# Antibody Fv changes against an Erysiphe neolycopersici DRBM domain-containing protein

Target, the DRBM domain-containing protein: MAGKYQVLLRILCVARGWDRPEYEIVKGNCGFYVIVVVNGYSFTGEEAYELDYAKELAAQEAYNYFK

Starting Fv, numbered sequentially along each chain: VH: EVQLVESGGGLVQPGGSLRLSCAASGFTSSISNAHWVRQAPGKGLEWVASINVNLGITSYADSVKGRFTISADTSKNTAYLQMNSLRAEDTAVYYCARGPGDGSPGLVFPTYFEYWGQGTLVTVSS VL: DIQMTQSPSSLSASVGDRVTITCRASQSSRSTLAWYQQKPGKAPKLLIYSASNLQSGVPSRFSGSRSGTDFTLTISSLQPEDFATYYCQQLYPSLLVFTFGQGTKVEIK

This is the structural model for those sequences.
């Protein structure tokens, strides 16, 4: 189940006519961090223990930038 | 008029050092990302180094790791490339480039280079 | 492992011809790709970003497309000012590495 910001970001991309967000997962020392690419920009959030939360943090950064 | 101007190129002997500068003008925000791309005579484009100023993230091509250092001075809206232990194969025109973006949290690198300088020639010869 | 194969390395075409240049990424990735034009003695100029988006001020005869790991730059009707070398470029975001294709020299005959 996608988190709030992942959903908002996808909706934003559809509204703007942009390609869907692309997520890349990087294993960190204690968990994961995720890089999301939207409209020619890459964003990262803080490392998180759970992958789904790390995705949410990256999506939040991208969404807040473009909103 | 957005403009990037490289300077600091010249003739240097192998093993020498040189520092390139890339001054920006006409941008609405301070430097957030900067990139160096080089082109040896008659050859294609080769990415050299990138910096994200806000996160302090740098990245280098394998061919220059340990010898080159990218940095930026936001107060001067200028990026730098410190080149040490220069070799003949480093002979090239060095372009600075910037992609879109500002200093927003979480922004890492643009995926493309929107603005380019006109380049500065570095010649490394014995 | 990160490599892009750009083809052809050179071509000759007449004014008005449709020209197609291809880059193939070494990994099956949804990464974006950019196209640049470079004329002799000049800096590269951005044409296409995010595989298919035309940069402001670039003529509409230029277009970009993607099919899997294959990316194509098309010039629908070649003009004399399109004599140049063209490069593709990607960022691999998790590696923080940029790569350029080897270039395609377009000569007008």
């Amino acid at each position: 189940m996608a988190g709030k910001y992942q959903v908002l970001l996808r909706i934003l991309c559809v509204a703007r006519g942009w390609d869907r967000p692309e997520y890349e997962i990087v294993k960190g020392n204690c968990g994961f961090y995720v890089i999301v690419v939207v409209n020619g920009y890459s964003f990262t959030g803080e490392e998180a223990y759970e992958l789904d939360y790390a995705k949410e943090l990256a999506a939040q950064e991208a969404y807040n930038y473009f909103k | 008029e957005v403009q990037l101007v490289e300077s600091g190129g010249g003739l240097v002997q192998p093993g020498g050092s040189l520092r390139l500068s890339c001054a920006a003008s006409g941008f609405t925000s301070s430097i957030s990302n900067a990139h160096w791309v080089r082109q040896a005579p008659g050859k294609g484009l080769e990415w050299v180094a990138s910096i994200n100023v806000n996160l302090g993230i740098t990245s280098y091509a394998d061919s220059v790791k340990g010898r080159f250092t990218i940095s930026a001075d936001t107060s001067k809206n200028t990026a730098y490339l410190q080149m040490n232990s220069l070799r003949a194969e480093d002979t090239a025109v060095y372009y600075c480039a910037r992609g879109p973006g500002d200093g927003s949290p979480g922004l890492v690198f643009p995926t493309y280079f929107e603005y380019w300088g006109q380049g500065t020639l570095v010649t490394v010869s014995s | 492992d990160i490599q892009m194969t750009q083809s052809p390395s050179s071509l000759s075409a007449s004014v008005g011809d449709r020209v197609t240049i291809t880059c193939r990424a070494s990994q099956s990735s949804r990464s974006t790709l950019a196209w640049y034009q470079q004329k002799p003695g000049k800096a590269p100029k951005l044409l296409i970003y995010s595989a298919s988006n035309l940069q402001s001020g670039v003529p509409s005869r230029f277009s970009g497309s993607r099919s899997g790991t294959d990316f194509t730059l098309t010039i629908s009707s070649l003009q004399p000012e399109d004599f140049a070398t063209y490069y593709c470029q990607q960022l691999y975001p998790s590696l923080l590495v940029f790569t350029f294709g080897q270039g395609t020299k377009v000569e007008i005959k």

All structures and binding effects described here are computed predictions, not measurements.

## Round 1

Heavy D102V replaces a CDR-H3 aspartate that grazes target Tyr65; light N53R replaces a CDR-L2 asparagine without steady contact. The pair far outperforms the starting design in silico and becomes the incumbent. Val102 brushes target Tyr41 and Tyr65, while Arg53 hydrogen-bonds to the target Gly17 backbone. Removing charge beside aromatic rings may help, as may arginine's reach.

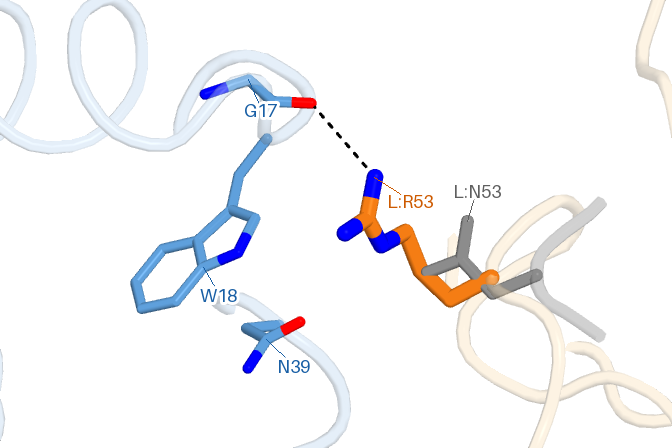
Light N53R near target Gly17, Trp18 and Asn39, with the old side chain gray, the new orange and the target blue. The close-ups each come from a single predicted structure, whose polar contacts are dashed; the discussion ignores those that don't recur across predictions.

## Round 2

Light R30I (CDR-L1) and S94R (CDR-L3) replace residues that engage target Glu24 through a salt bridge and a hydrogen bond, respectively. The variant underperforms the incumbent in silico. Ile30 lies against target Glu22 and Val37, and Arg94 against Val26. These contacts probably cannot repay the loss of polar partners for the glutamate.

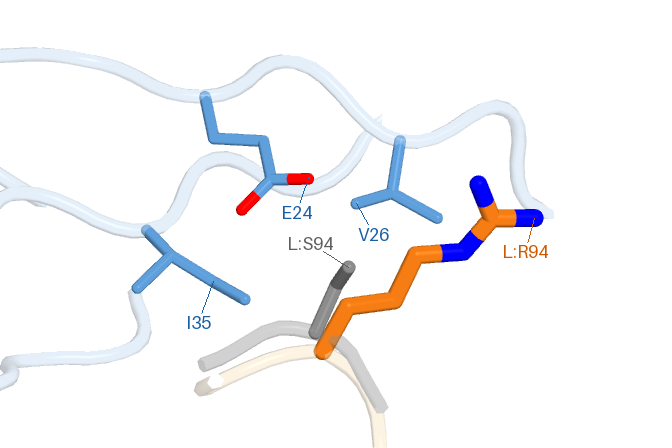
Light S94R with target Glu24, Val26 and Ile35.

## Round 3

Heavy S104V and P110F alter CDR-H3 residues resting on target Tyr65 and Tyr41, respectively. Together they are predicted to destabilize the complex strongly. Val104 adds target Phe43 and Phe110 keeps Tyr41, but heavy Pro100 and Val108 lose Tyr41. Extra bulk and the loss of proline's rigidity may reshape the loop.

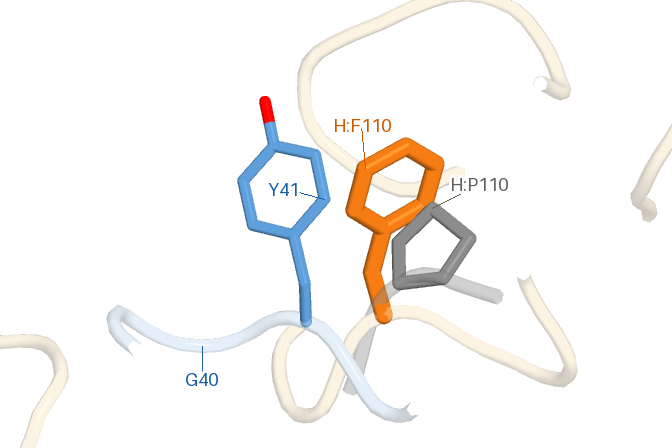
Heavy P110F with target Gly40 and Tyr41.

## Round 4

Heavy Y112F removes the hydroxyl from a CDR-H3 ring touching target Gly40; light L91H changes a CDR-L3 residue without steady contact. The result outperforms the incumbent in silico and replaces it. Phe112 reaches target Tyr41 as well, and light Ser50 gains a hydrogen bond to the Gly40 backbone. A less polar ring may settle more easily here, though His91, still without steady contact, could act indirectly.

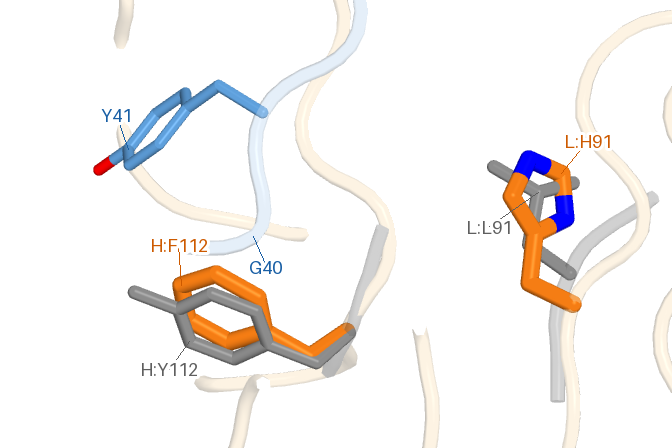
Heavy Y112F and light L91H, shown with target Gly40 and Tyr41.

## Round 5

Heavy L107A shortens a CDR-H3 residue that contacts target Glu61 and bonds backbone to backbone with Thr44. Light S94Y replaces the serine hydrogen-bonded to target Glu24. Destabilization of the complex is predicted. Ala107 keeps the backbone bond but loses Glu61, while Tyr94 covers target Glu24 and Val26 without hydrogen bonding. Either loss could be responsible.

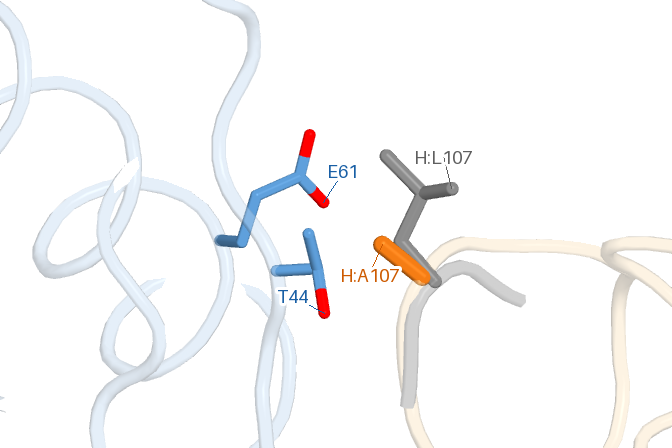
Heavy L107A with target Thr44 and Glu61.

## Round 6

Heavy F109L changes a CDR-H3 residue whose backbone bonds to target Ser42; light T32Y enlarges a CDR-L1 residue touching target Val37. In silico, this combination underperforms by a wide margin. The Ser42 bonds persist and Tyr32 hydrogen-bonds to target Glu22, yet heavy Val108 and Pro110 lose target Tyr41, and Val108 also loses Tyr65. Disturbed CDR-H3 packing may outweigh the new bond.

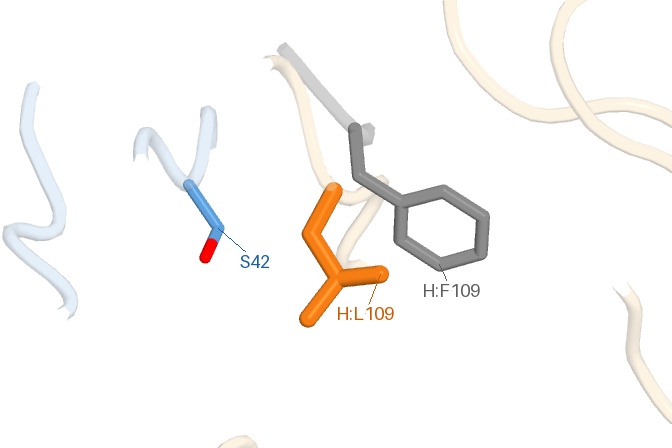
Heavy F109L with target Ser42.

## Round 7

Heavy L55A trims a CDR-H2 contact with target Thr44. Light R30K alters the salt-bridge partner of target Glu24, and light S50R replaces a CDR-L2 serine that touches target Asn39 and bonds to the Gly40 backbone. The trio is predicted to be strongly destabilizing. The pose shifts: Ala55 loses steady contact, Lys30 meets Glu22 without a salt bridge, and Arg50 bonds to Asn39 instead of Gly40. Retaining positive charge at light 30 apparently does not guarantee pairing with Glu24.

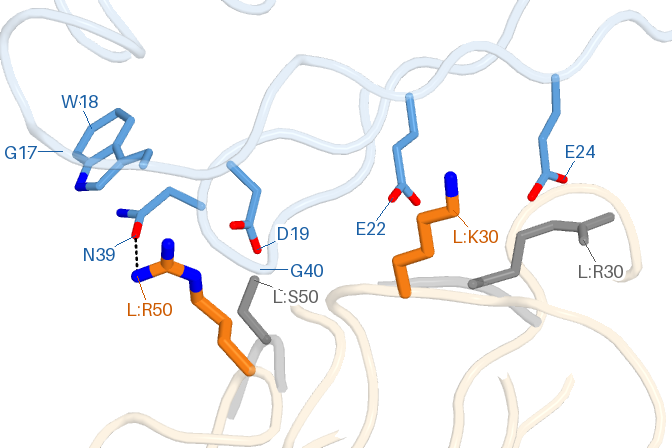
Light S50R and R30K with target residues including Glu22, Glu24, Asn39 and Gly40.

## Round 8

Heavy L107V shortens the leucine contacting target Thr44 and Glu61, while heavy F112Y restores the hydroxyl to the ring against target Gly40 and Tyr41. The incumbent outperforms this variant in silico. Val107 retains both partners, but Tyr112 loses Tyr41. This mirrors round 4 and suggests, without isolating it, a preference for phenylalanine.

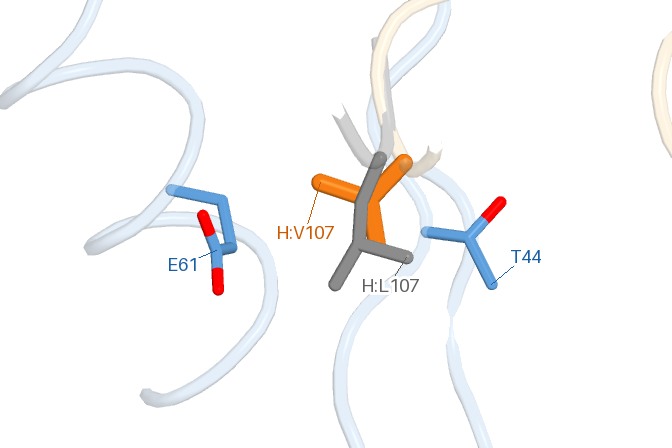
Heavy L107V with target Thr44 and Glu61.

## Round 9

Heavy F109E puts a charge on the residue whose backbone bonds to target Ser42, and light T32Y again replaces the threonine against target Val37. The model predicts a large destabilization. Glu109 preserves the Ser42 bonds and Tyr32 hydrogen-bonds to target Glu24, but heavy Phe112 loses target Tyr41 and light Arg30 loses its packing against Glu24. Tyrosine may crowd the site, although both its tests also remove Phe109.

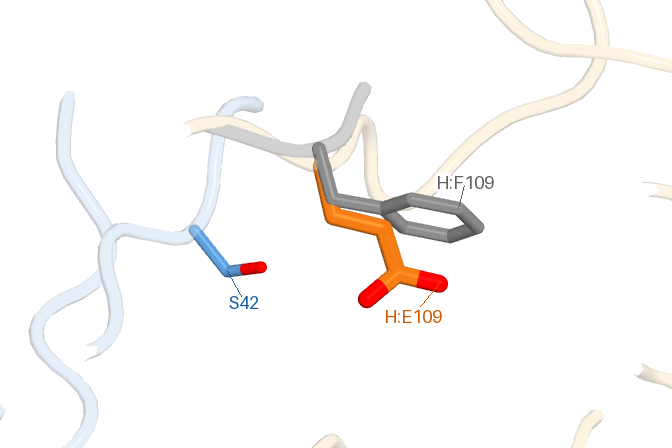
Heavy F109E with target Ser42.

## Round 10

Heavy L55F enlarges the residue touching target Thr44; light S50T adds a methyl group to the serine engaging target Asn39 and Gly40. The design underperforms in silico. Phe55 keeps Thr44, whereas Thr50 only skims target Asp19, Asn39 and Gly40, without the hydrogen bond. Branching may prevent a close approach to this target loop.

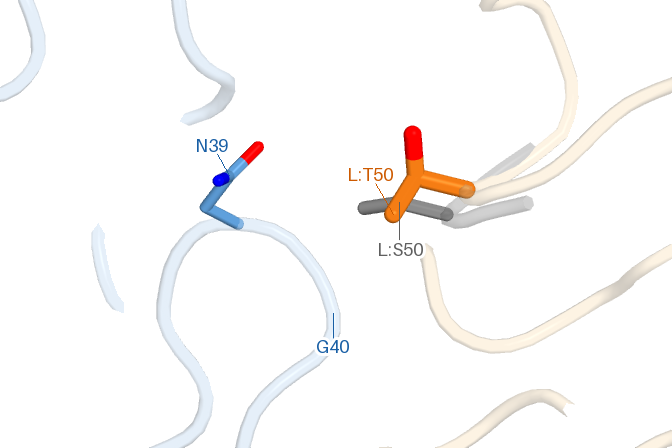
Light S50T with target Asn39 and Gly40.

## Round 11

Heavy F109Y adds a hydroxyl to the residue bonded to target Ser42, and light S94I removes one from the partner of target Glu24. These changes are predicted to destabilize the complex. Tyr109 keeps only the backbone-to-backbone bond, while Ile94 touches target Glu24 and Val26 without hydrogen bonding. As in rounds 2 and 5, added bulk seems a poor substitute for serine's bond.

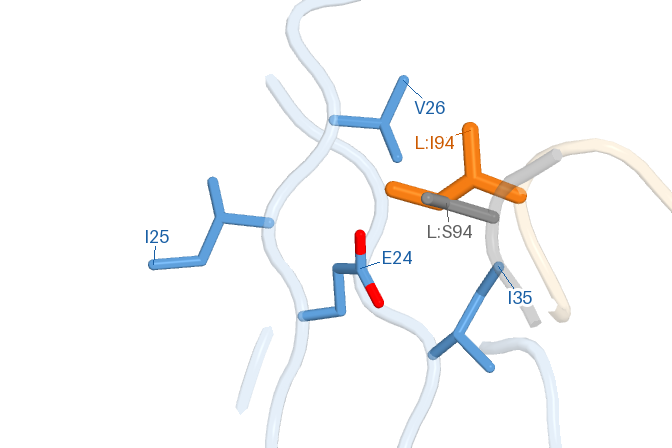
Light S94I with target Glu24, Ile25, Val26 and Ile35.

## Round 12

Heavy F112I replaces the ring against target Gly40 and Tyr41, while light S50T again alters the serine bonded to Gly40. The pair falls far short of the incumbent in silico. Ile112 scarcely reaches Gly40, and Thr50 again lacks the hydrogen bond. Both chains thus loosen around the same glycine, whose exposed backbone may suit a flat ring and a small hydroxyl-bearing residue.

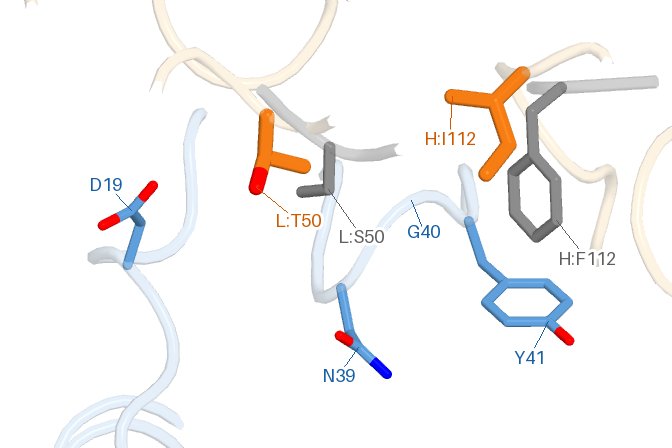
Light S50T and heavy F112I with target Asp19, Asn39, Gly40 and Tyr41.

## Round 13

Heavy F109L and T111G change CDR-H3 residues hydrogen-bonded to target Ser42 and Gly40, respectively. Light P93R replaces a CDR-L3 proline against target Glu24 and Val37. Predicted destabilization is severe. No reliable binding arrangement emerges, so new contacts cannot be assigned. Adding glycine and removing proline could loosen both loops, and glycine lacks threonine's hydroxyl.

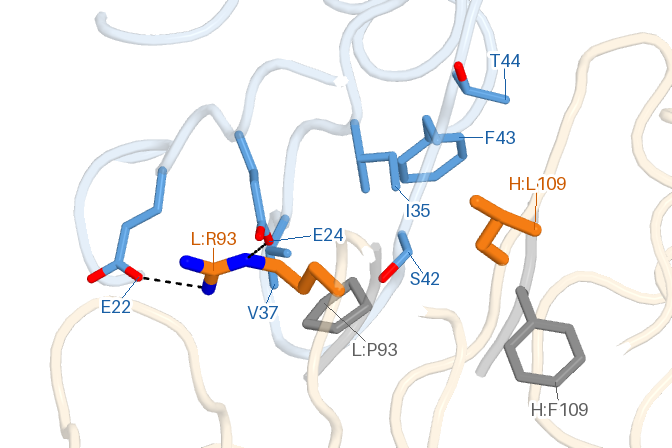
Light P93R and heavy F109L with target residues including Glu24, Val37 and Ser42.

## Round 14

Heavy V102R replaces the valine against target Tyr41, and light P93S the proline against target Glu24 and Val37. The variant greatly underperforms in silico. Arg102 merely grazes target Tyr65, while Ser93 touches Ile35. Polar replacements probably suit these largely nonpolar contacts poorly.

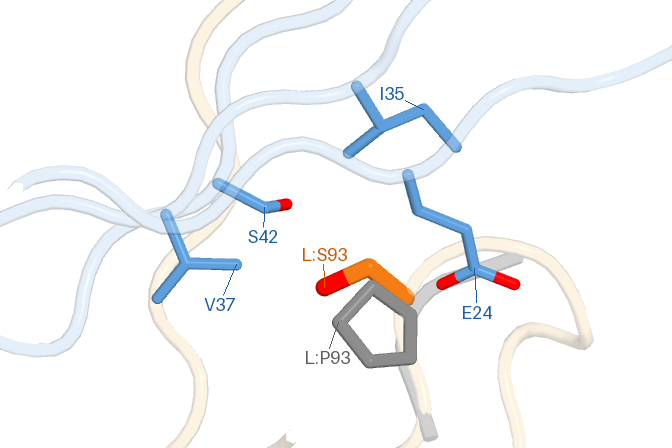
Light P93S with target Glu24, Ile35, Val37 and Ser42.

## Round 15

Heavy L107M, V108A and P110A alter a CDR-H3 stretch where Leu107 engages target Thr44 and Glu61, Val108 touches Tyr41, Phe43 and Tyr65, and Pro110 touches Tyr41. The complex is predicted to be much less stable. Met107 loses the Thr44 backbone bond and Ala108 loses Tyr41, though Ala110 retains it. Light Arg30 also loses its salt bridge. The alanines may underfill the aromatic patch and relax the loop.

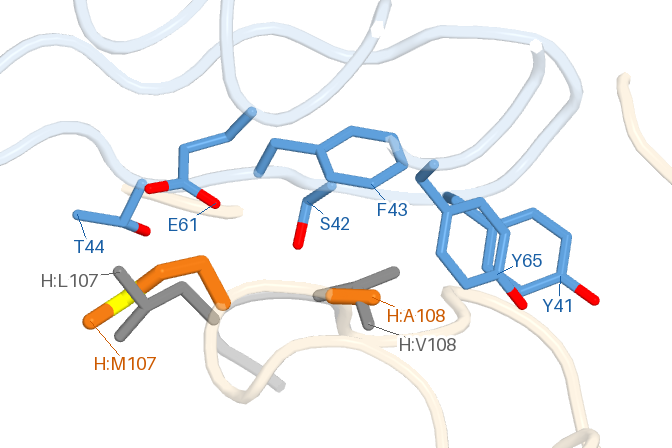
Heavy L107M and V108A with target residues including Tyr41, Phe43, Thr44, Glu61 and Tyr65.

## Round 16

Light R30I removes the salt bridge to target Glu24, and light T32L enlarges the residue against target Val37. In silico, the pair underperforms. Ile30 spreads across target Glu22, Tyr23, Glu24 and Val37, and Leu32 adds Gly40, but light Ser50 loses its Gly40 bond. Broader nonpolar contact seems not to compensate for lost polar bonds.

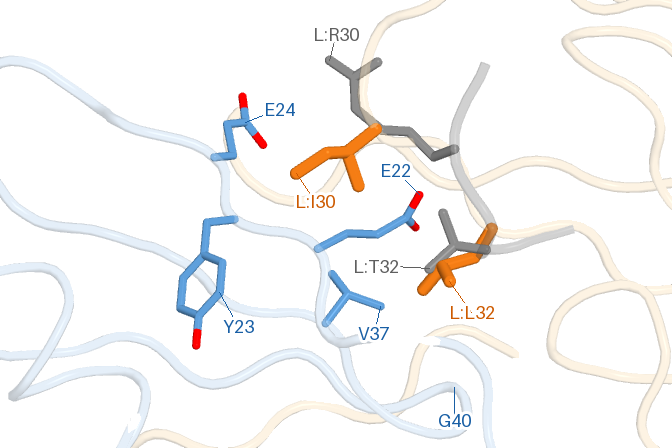
Light R30I and T32L with target Glu22, Tyr23, Glu24, Val37 and Gly40.

## Round 17

Heavy L55M and L107S replace leucines contacting target Thr44, the latter also touching Glu61. Light R53S shortens an arginine that touches target Trp18 and bonds to Asn39. The combination is predicted to stabilize the complex and becomes the incumbent. Met55 keeps Thr44, Ser53 only brushes Asn39, and Ser107 hydrogen-bonds to both Glu61 and the Thr44 backbone. A hydroxyl plausibly suits that polar spot, although its contribution is not isolated. Arg53's contacts appear dispensable in this setting.

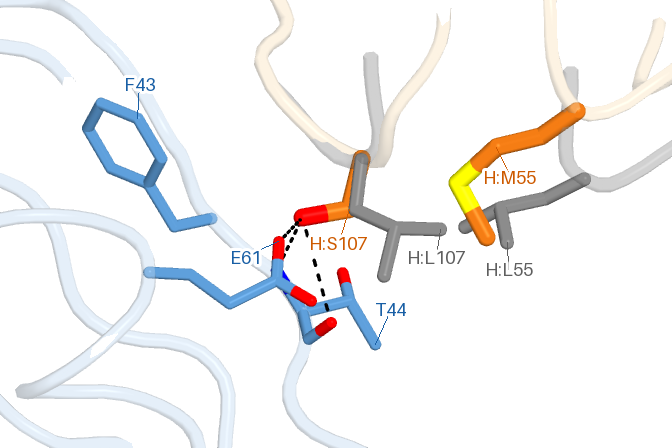
Heavy L107S and L55M with target Phe43, Thr44 and Glu61.

## Round 18

Heavy V102G removes a side chain lightly touching target Tyr41 and Tyr65; heavy S107L replaces the serine bonded to target Thr44 and Glu61. The variant heavily underperforms the incumbent in silico. Gly102 only grazes Tyr65, and Leu107 bonds to the Thr44 backbone but loses Glu61. That loss and added loop flexibility may both contribute.

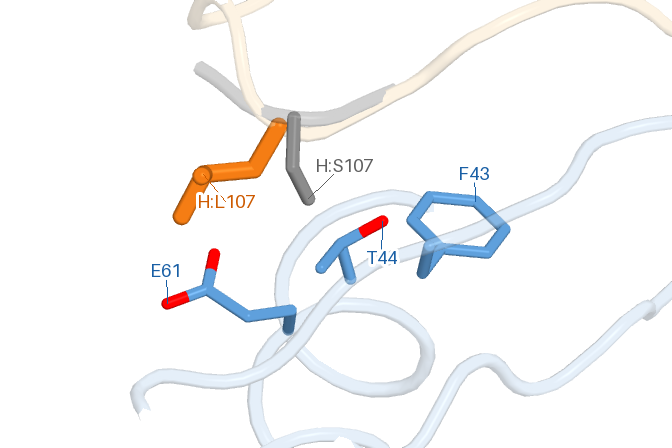
Heavy S107L with target Phe43, Thr44 and Glu61.

## Final design and target preferences

The round 17 design is the overall best and far outperforms the start in silico, with a confidently predicted interface. It carries heavy L55M, D102V, L107S and Y112F, and light N53S and L91H.

Final Fv: VH: EVQLVESGGGLVQPGGSLRLSCAASGFTSSISNAHWVRQAPGKGLEWVASINVNMGITSYADSVKGRFTISADTSKNTAYLQMNSLRAEDTAVYYCARGPGVGSPGSVFPTFFEYWGQGTLVTVSS VL: DIQMTQSPSSLSASVGDRVTITCRASQSSRSTLAWYQQKPGKAPKLLIYSASSLQSGVPSRFSGSRSGTDFTLTISSLQPEDFATYYCQQHYPSLLVFTFGQGTKVEIK

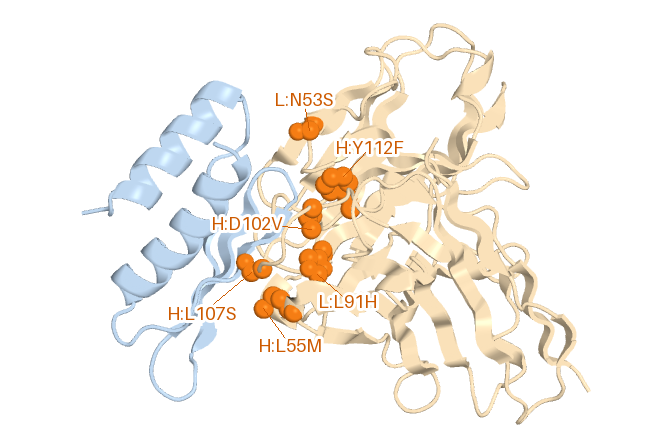
The final complex, with the target pale blue, the binder pale orange and side chains differing from the start as orange spheres.

The predictions favor a CDR-H3 that hydrogen-bonds along target Gly40, Ser42 and Thr44 through heavy Thr111, Phe109 and Ser107, with the serine also reaching Glu61. The aromatic patch of target Tyr41, Phe43 and Tyr65 appears to want nonpolar partners: heavy Pro100, Val102, Val108, Pro110 and Phe112. Phenylalanine is also favored at heavy 109, although its backbone bonds do not explain why. Heavy Met55 covers target Thr44.

On the light chain, the predictions favor polar partners for the target's acidic strand: Arg30 and Ser94 for Glu24, and Ser31 and framework Arg66 for Glu22. Compact Thr32 and Pro93 meet target Val37 and Ile35, while unbranched Ser50 bonds to the Gly40 backbone.

Because changes are tested in combination, these preferences remain inferences. The predictions disfavor trading the Glu24 bonds for nonpolar contact, enlarging light 32, 50 or 94, replacing heavy Pro110 or light Pro93, and placing charge or glycine at heavy 102.